The binder covers a patch of strands and adjoining loops on a phage head-tail joining protein from Eubacteriales, a surface that mixes aromatic and charged side chains. Everything said here about binding, structures and outcomes alike, is computed rather than measured.

Target sequence: MRKMNQRIIISKYIGEVQNDNGFDEPTWDDEYYSCWSAFKQVSGKEFISAKANNSENIVTFTVRYCNKTKVLLEVGETKKYKVIYKNNDYDILFCSDYNNLHQWIDIKAEVKV

Starting nanobody (VHH) sequence: QVQLVESGGGLVQPGGSLRLSCAASGFTFDDFEMIWVRQAPGKGPEWIAYIVDDDPEYRDDSTKGRFTISRDNAKNTLYLQMTSLKPEDTALYYCARSLRTPEDSKYRGPGTQVTVSS

Here is the predicted structure of the unmutated complex.
């Protein structure tokens, strides 16, 4: 059974605002959803590509399927979200419904440098 | 505007029971993980339990099967049933939604005091 012992924030892109210099900056709703997750570091050889040089930065966050998280499974919506974990931003690579059971969502993510 | 209001605290003797309630408004209650957090005097706040849909999870070994979290989505209400209360359960009990940390106060109620004493 998975140990849901890691606290994460799922943040939602809400738009851009102009800064004092006249440039658009993205804004994020860091209060979109916070939840418990199971954390797993993905092995370095999971991807076929020879670009496995940072593969240990790829992680899986497993979260409960619910109204706030199921949006991550929708085509075109996944890229509007990110994960914040231990004060690091993670870009979401893709999400899947574990065994299509609507119980758990696996979020594959990579820490943003 | 998010509002969470706890009730049901009070003074109780060791071995007693209390049921805490939390009335929620200003958001879609059904959508959110709901949480009980407590803070004993002189200590930092700590997770007790959370619930997503009908699936509770307990985070505090010291309450070992004595506390039960539940929710009634039709009434927008979160509950904590406490039994076999001990003096060390004396704390301010907070209802919250989707907190980042136990210290986070943004989507947390003002709390209800539980005092367990002879």
């Amino acid at each position: 059974m998975r140990k849901m012992n890691q606290r994460i924030i799922i943040s939602k892109y809400i738009g851009e605002v102009q800064n004092d210099n006249g440039f658009d900056e993205p804004t994020w709703d860091d209060e979109y959803y916070s939840c418990w997750s199971a954390f797993k570091q993905v092995s370095g050889k999971e991807f076929i590509s020879a670009k496995a040089n940072n593969s240990e930065n790829i992680v899986t966050f497993t979260v409960r399927y619910c109204n706030k998280t199921k949006v991550l499974l929708e085509v075109g919506e996944t890229k509007k979200y990110k994960v914040i974990y231990k004060n690091n931003d993670y870009d979401i690579l893709f999400c899947s419904d574990y065994n299509n059971l609507h119980q758990w969502i696996d979020i594959k993510a990579e820490v943003k440098v | 505007q998010v509002q969470l209001v706890e009730s049901g605290g009070g003074l109780v003797q060791p071995g007693g029971s209390l049921r805490l309630s939390c009335a929620a408004s200003g958001f879609t209650f059904d959508d959110f993980e709901m949480i009980w957090v407590r803070q004993a005097p002189g200590k930092g706040p700590e997770w007790i339990a959370y619930i997503v849909d009908d699936d509770p999870e307990y985070r505090d070994d010291s309450t070992k099967g004595r506390f039960t979290i539940s929710r009634d989505n039709a009434k927008n209400t979160l509950y904590l049933q406490m039994t076999s209360l001990k003096p060390e359960d004396t704390a301010l009990y907070y209802c919250a939604r989707s907190l980042r940390t136990p210290e986070d106060s943004k989507y947390r109620g003002p709390g209800t005091q539980v005092t367990v004493s002879s």

Numbering runs sequentially along each chain, not by an antibody scheme. In the starting model, CDR1 meets target R7, Y33, N67 and K68, CDR2 meets target M4, W36 and R64, and CDR3 meets target R7, I9, E31 and S34. Every replacement is in the binder and is made in the parent sequence, the best design so far.

If we introduce V52→L, what we see is about the same predicted binding. In CDR2, V52 rests against target R64, and leucine keeps its hydrophobic character while adding a carbon. The variant cannot be placed reliably on the target, so contacts do not explain the tie. We keep valine.

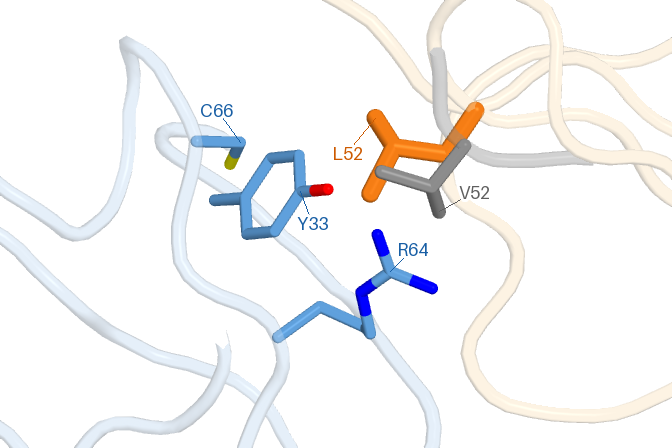
V52→L near target Y33, R64 and C66, with the old side chain gray, the new one orange and target residues blue. In every panel, a dashed line is a polar contact in that particular model; only those that persist from model to model count as bonds in the text.

So, the Y107→H variant versus the parent sequence: the variant is predicted to bind tighter. In CDR3, Y107 lies against target E31 and hydrogen-bonds to it, and the smaller histidine ring does both too. The gain has no evident source in these contacts. H107 is carried forward.

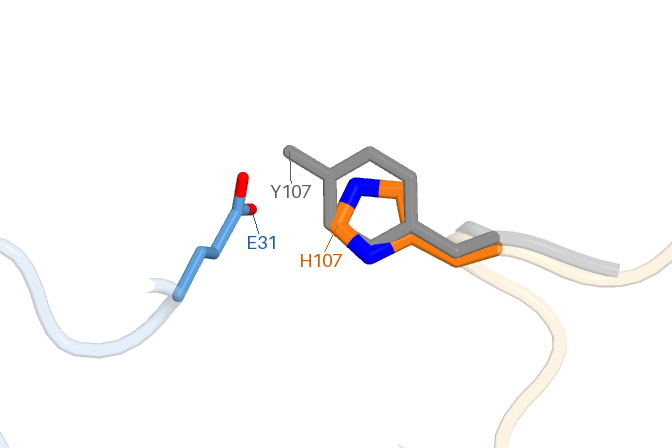
Y107→H beside target E31.

Owing to D31→Y, the modelled complex weakens. Binder D31, in CDR1, hydrogen-bonds to target N67 and leans on target K68, while the variant has no dependable docked structure. A short polar side chain may fit this loop better than a large ring. D31 stays.

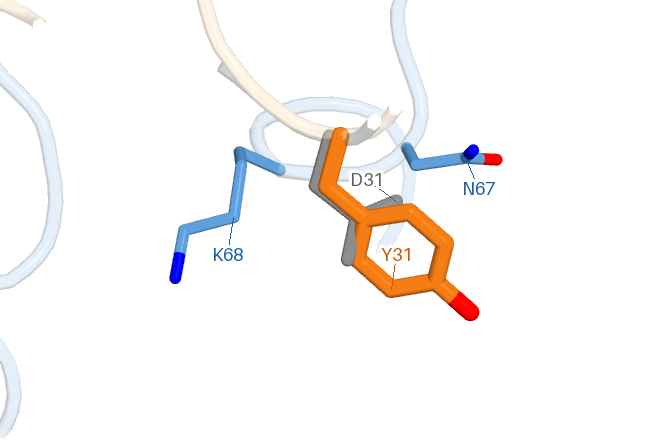
D31→Y beside target N67 and K68.

L99→D, when placed in the parent sequence, unfavorably shifts predicted binding. L99, in CDR3, hydrogen-bonds to target R7 through its own backbone. Aspartate might seem a natural partner for arginine, but that bond needs no side-chain charge, and a carboxylate may be costly to draw out of water here. The variant's placement is uncertain, and we drop it.

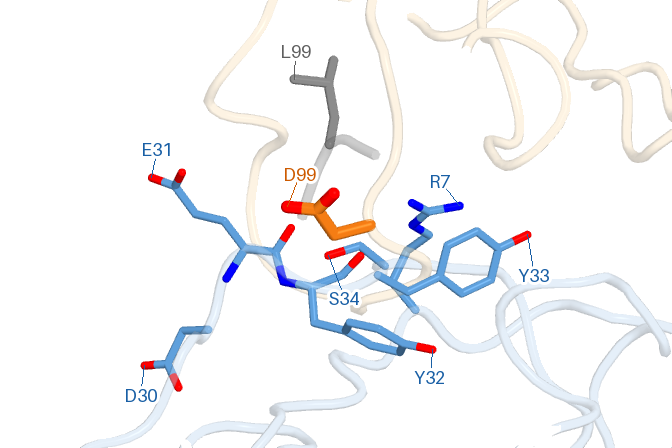
L99→D overlaid on the parent's pose, near target R7, Y33 and S34.

If we introduce S98→D, we see looser predicted binding. In the parent, CDR3 residue S98 only grazes target R7 and S34. The variant gives no trustworthy contacts, but there may be too little room for a larger, charged group along these strands. Serine remains.

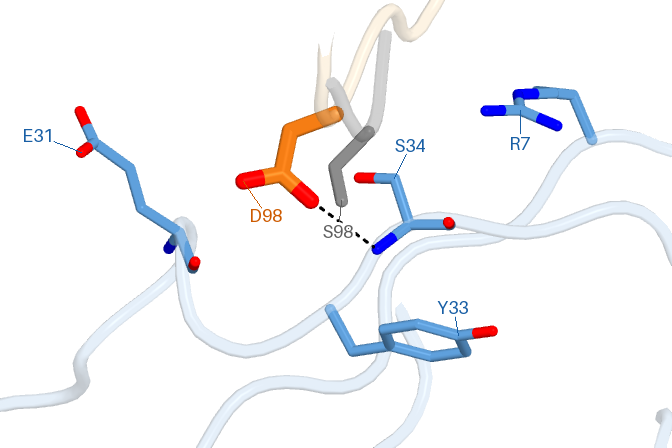
S98→D among target R7, E31, Y33 and S34.

The D53→Y + R59→S variant versus the parent sequence: the variant is predicted to bind more weakly. Both positions are in CDR2. D53 just brushes target R64, Y65 and C66, whereas R59 hydrogen-bonds to the backbone of target M4 and lies against target N5 and W36. Losing arginine's reach could hurt, as could adding tyrosine's bulk. With paired changes and an unreliable structure we cannot tell which matters, and we keep neither.

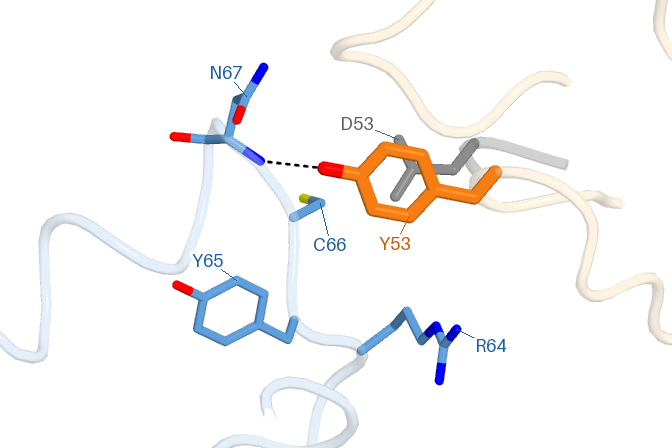
D53→Y near target R64, Y65, C66 and N67.

Owing to D31→W, the complex is expected to weaken. No convincing arrangement emerges to replace the aspartate's contacts with target N67 and K68. Tryptophan echoes tyrosine, which supports the inference that large aromatics suit this loop poorly. The parent is unchanged.

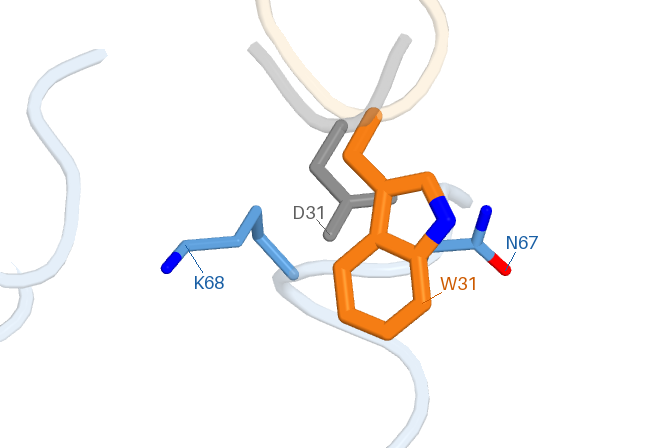
D31→W next to target N67 and K68.

S98→Y, when placed in the parent sequence, sharply reduces predicted binding. Serine's light touch on target R7 and S34 need not mean there is space to fill. The ring plausibly crowds the strands, although the variant's geometry is too uncertain to show it. We retain S98.

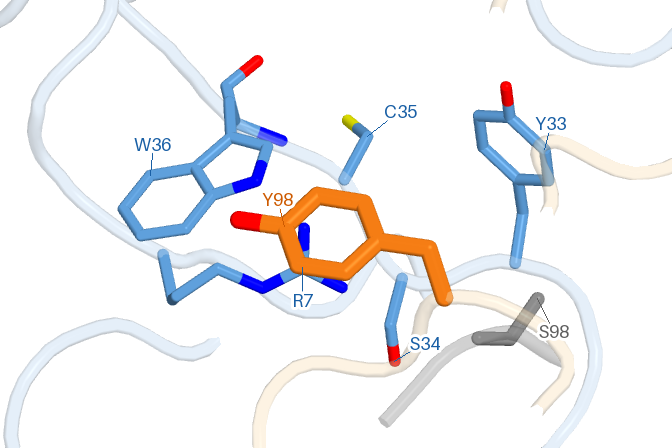
S98→Y overlaid on the parent's pose, near target R7, S34 and W36.

If we introduce E33→T, predicted binding becomes far looser. Binder E33, in CDR1, forms a salt bridge with target R7 and sits against target Y33 and C35. The variant cannot be docked with confidence, but threonine has neither the charge nor the length for that bridge, a likely reason for the loss. E33 stays.

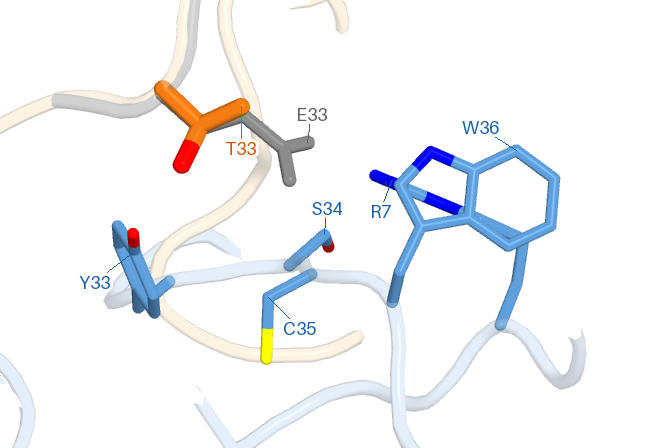
E33→T overlaid on the parent's pose, near target R7, Y33 and C35.

So, the E33→Y variant versus the parent sequence: the variant is predicted to bind far more weakly. Its position on the target is again unclear. Tyrosine offers length and packing surface but no negative charge, so both replacements point to the pairing with target R7 as important. We keep glutamate.

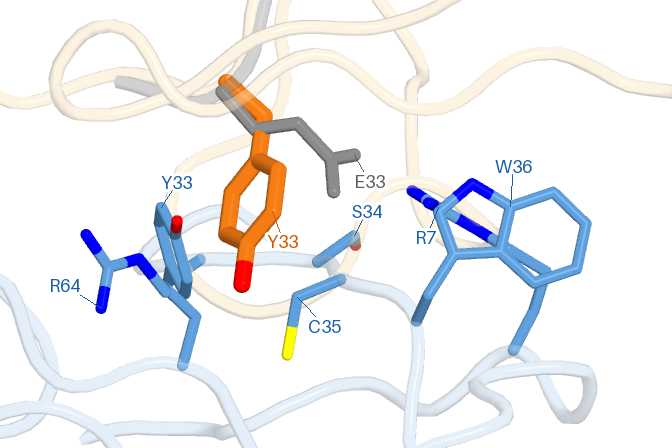
E33→Y overlaid on the parent's pose, near target R7, Y33, W36 and R64.

Owing to S98→M, the modelled complex weakens greatly. Methionine is flexible, yet no reliable fit emerges where serine skims target R7 and S34. Acidic, aromatic and now aliphatic replacements all lose ground, and all are larger than serine, which suggests a size limit. S98 is retained.

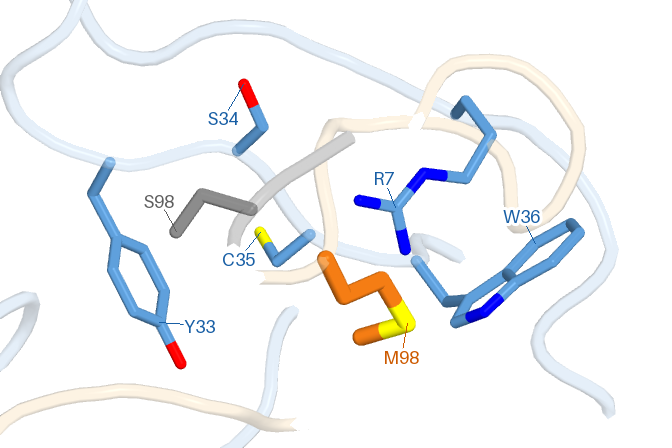
S98→M overlaid on the parent's pose, near target R7, Y33 and S34.

F32→W, when placed in the parent sequence, favorably shifts predicted binding. In the current parent, this CDR1 phenylalanine rests only on target K68. Tryptophan keeps that contact and spreads onto target Y32 and Y33, so broader aromatic packing probably contributes. Elsewhere, binder S98 recovers the hydrogen bond to the target S34 backbone seen in the starting model, while binder H107 loses its packing against target E31. W32 is carried forward.

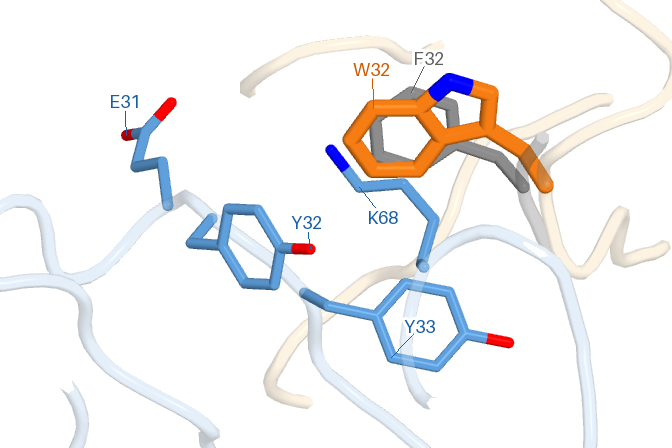
F32→W among target E31, Y32, Y33 and K68.

If we introduce L99→A, what we see is tighter predicted binding. Alanine preserves the backbone hydrogen bond to target R7, and binder H107 loses its hydrogen bond to target E31, so the contacts do not account for the gain. Taken with the aspartate result, it suggests that a small, neutral side chain suits this site. A99 joins the parent sequence.

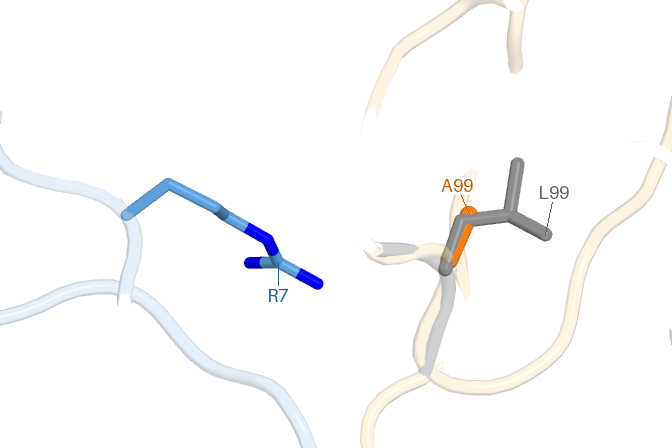
L99→A beside target R7.

The R100→A variant versus the parent sequence: they are predicted to bind about the same. Either residue at this CDR3 position touches target I9, a hydrophobic contact that apparently needs no long, charged side chain. Elsewhere, binder D55 comes against target R64 and binder H107 regains its bond to target E31, while binder R59 leaves target N5. The variant is not adopted.

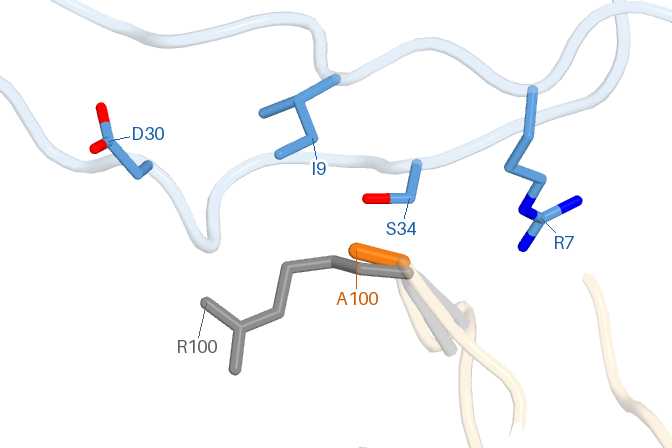
R100→A near target R7, I9, D30 and S34.

With D31→S, the modelled complex stays about as strong as before. Serine keeps the hydrogen bond to target N67 but gives up the aspartate's packing against target N67 and K68. Set beside the aromatic replacements, this suggests that a small hydrogen-bonding group matters more here than negative charge. We stay with D31.

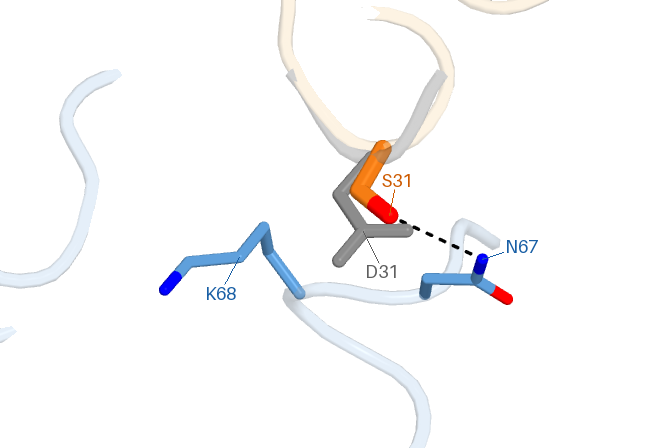
D31→S beside target N67 and K68.

I35→S + R100→A, when placed in the parent sequence, shifts predicted binding favorably. I35, in CDR1, has only a glancing contact with target R7, and S35 makes no lasting target contact. Binder A100 still meets target I9. Since R100→A alone is neutral in the same parent, the gain appears to depend on I35→S, at least alongside A100. The contacts do not reveal why. Both replacements are carried forward.

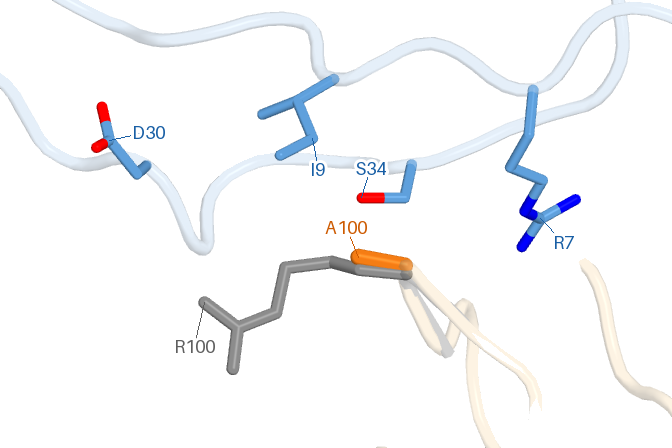
R100→A in the paired variant, near target R7, I9, D30 and S34.

If we introduce Y50→T + D53→T, predicted binding holds roughly steady. In CDR2, T50 rests on target W36 as the tyrosine does, and T53, like the aspartate, only skirts target Y65 and C66. Binder D55 gains contact with target R64. A ring at position 50 seems dispensable, at least in this pairing. The parent is unchanged.

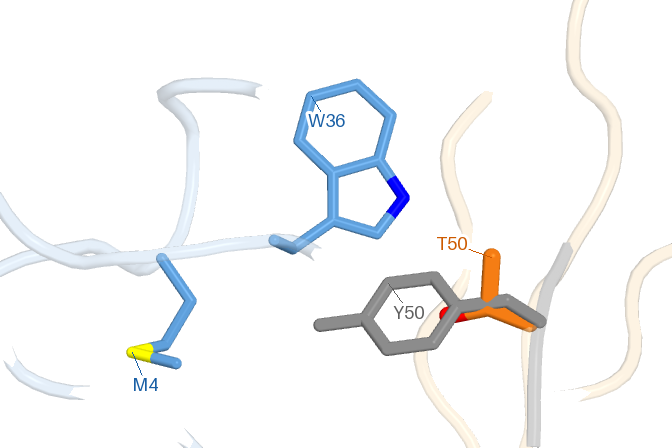
Y50→T near target M4 and W36.

So, the D30→S variant versus the parent sequence: their computed binding is about equal. Neither residue at this CDR1 position stays in contact with the target, which is consistent with the charge making little difference. We keep binder D30.

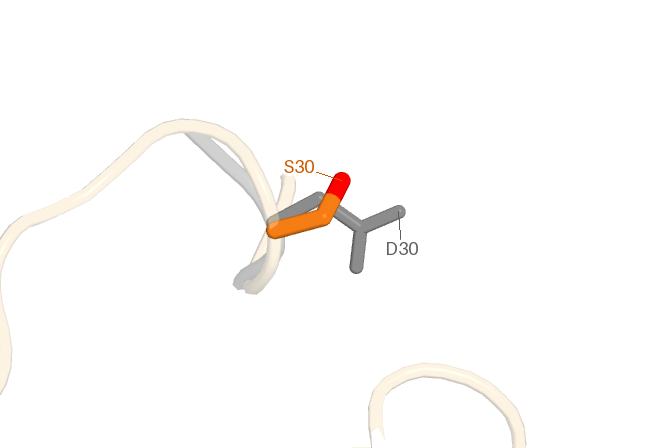
D30→S, with no target residue close enough to draw.

The best design overall carries F32→W + I35→S + L99→A + R100→A + Y107→H. It is predicted to bind far better than the starting nanobody, and its interface is modelled with confidence.

Final sequence: QVQLVESGGGLVQPGGSLRLSCAASGFTFDDWEMSWVRQAPGKGPEWIAYIVDDDPEYRDDSTKGRFTISRDNAKNTLYLQMTSLKPEDTALYYCARSAATPEDSKHRGPGTQVTVSS

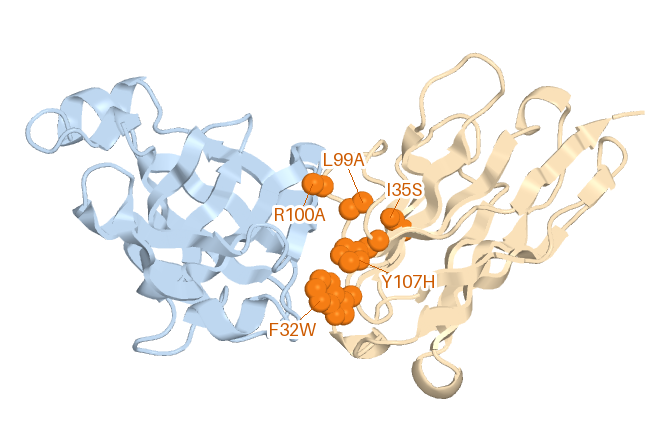
The whole final complex, with the target pale blue, the binder pale orange and side chains that differ from the start as orange spheres.

Against this target, the predictions favor a binder with glutamate at position 33 to pair with target R7, and tryptophan at 32 to cover target Y32, Y33 and K68. At binder position 31 they favor a small hydrogen-bonding residue, aspartate or serine, facing target N67. Near the strands they favor small side chains: binder S98 bonds to the backbone of target S34, and binder A99 bonds through its own backbone to target R7. Alanine at 100 suffices against target I9, and does better together with serine at binder position 35.

Around this core, binder W47, Y50 and R59 cover target W36, binder V52 meets target R64 and C66, and binder D55 and K106 form salt bridges with target R64 and E31, respectively. No variant shows that any one of these is required. Histidine is favored over tyrosine at 107, though it has no steady target contact in the final model. The predictions argue against losing the acid at binder position 33 or enlarging the serine at 98, and also against large aromatics at 31, aspartate at 99 and the combination D53→Y + R59→S.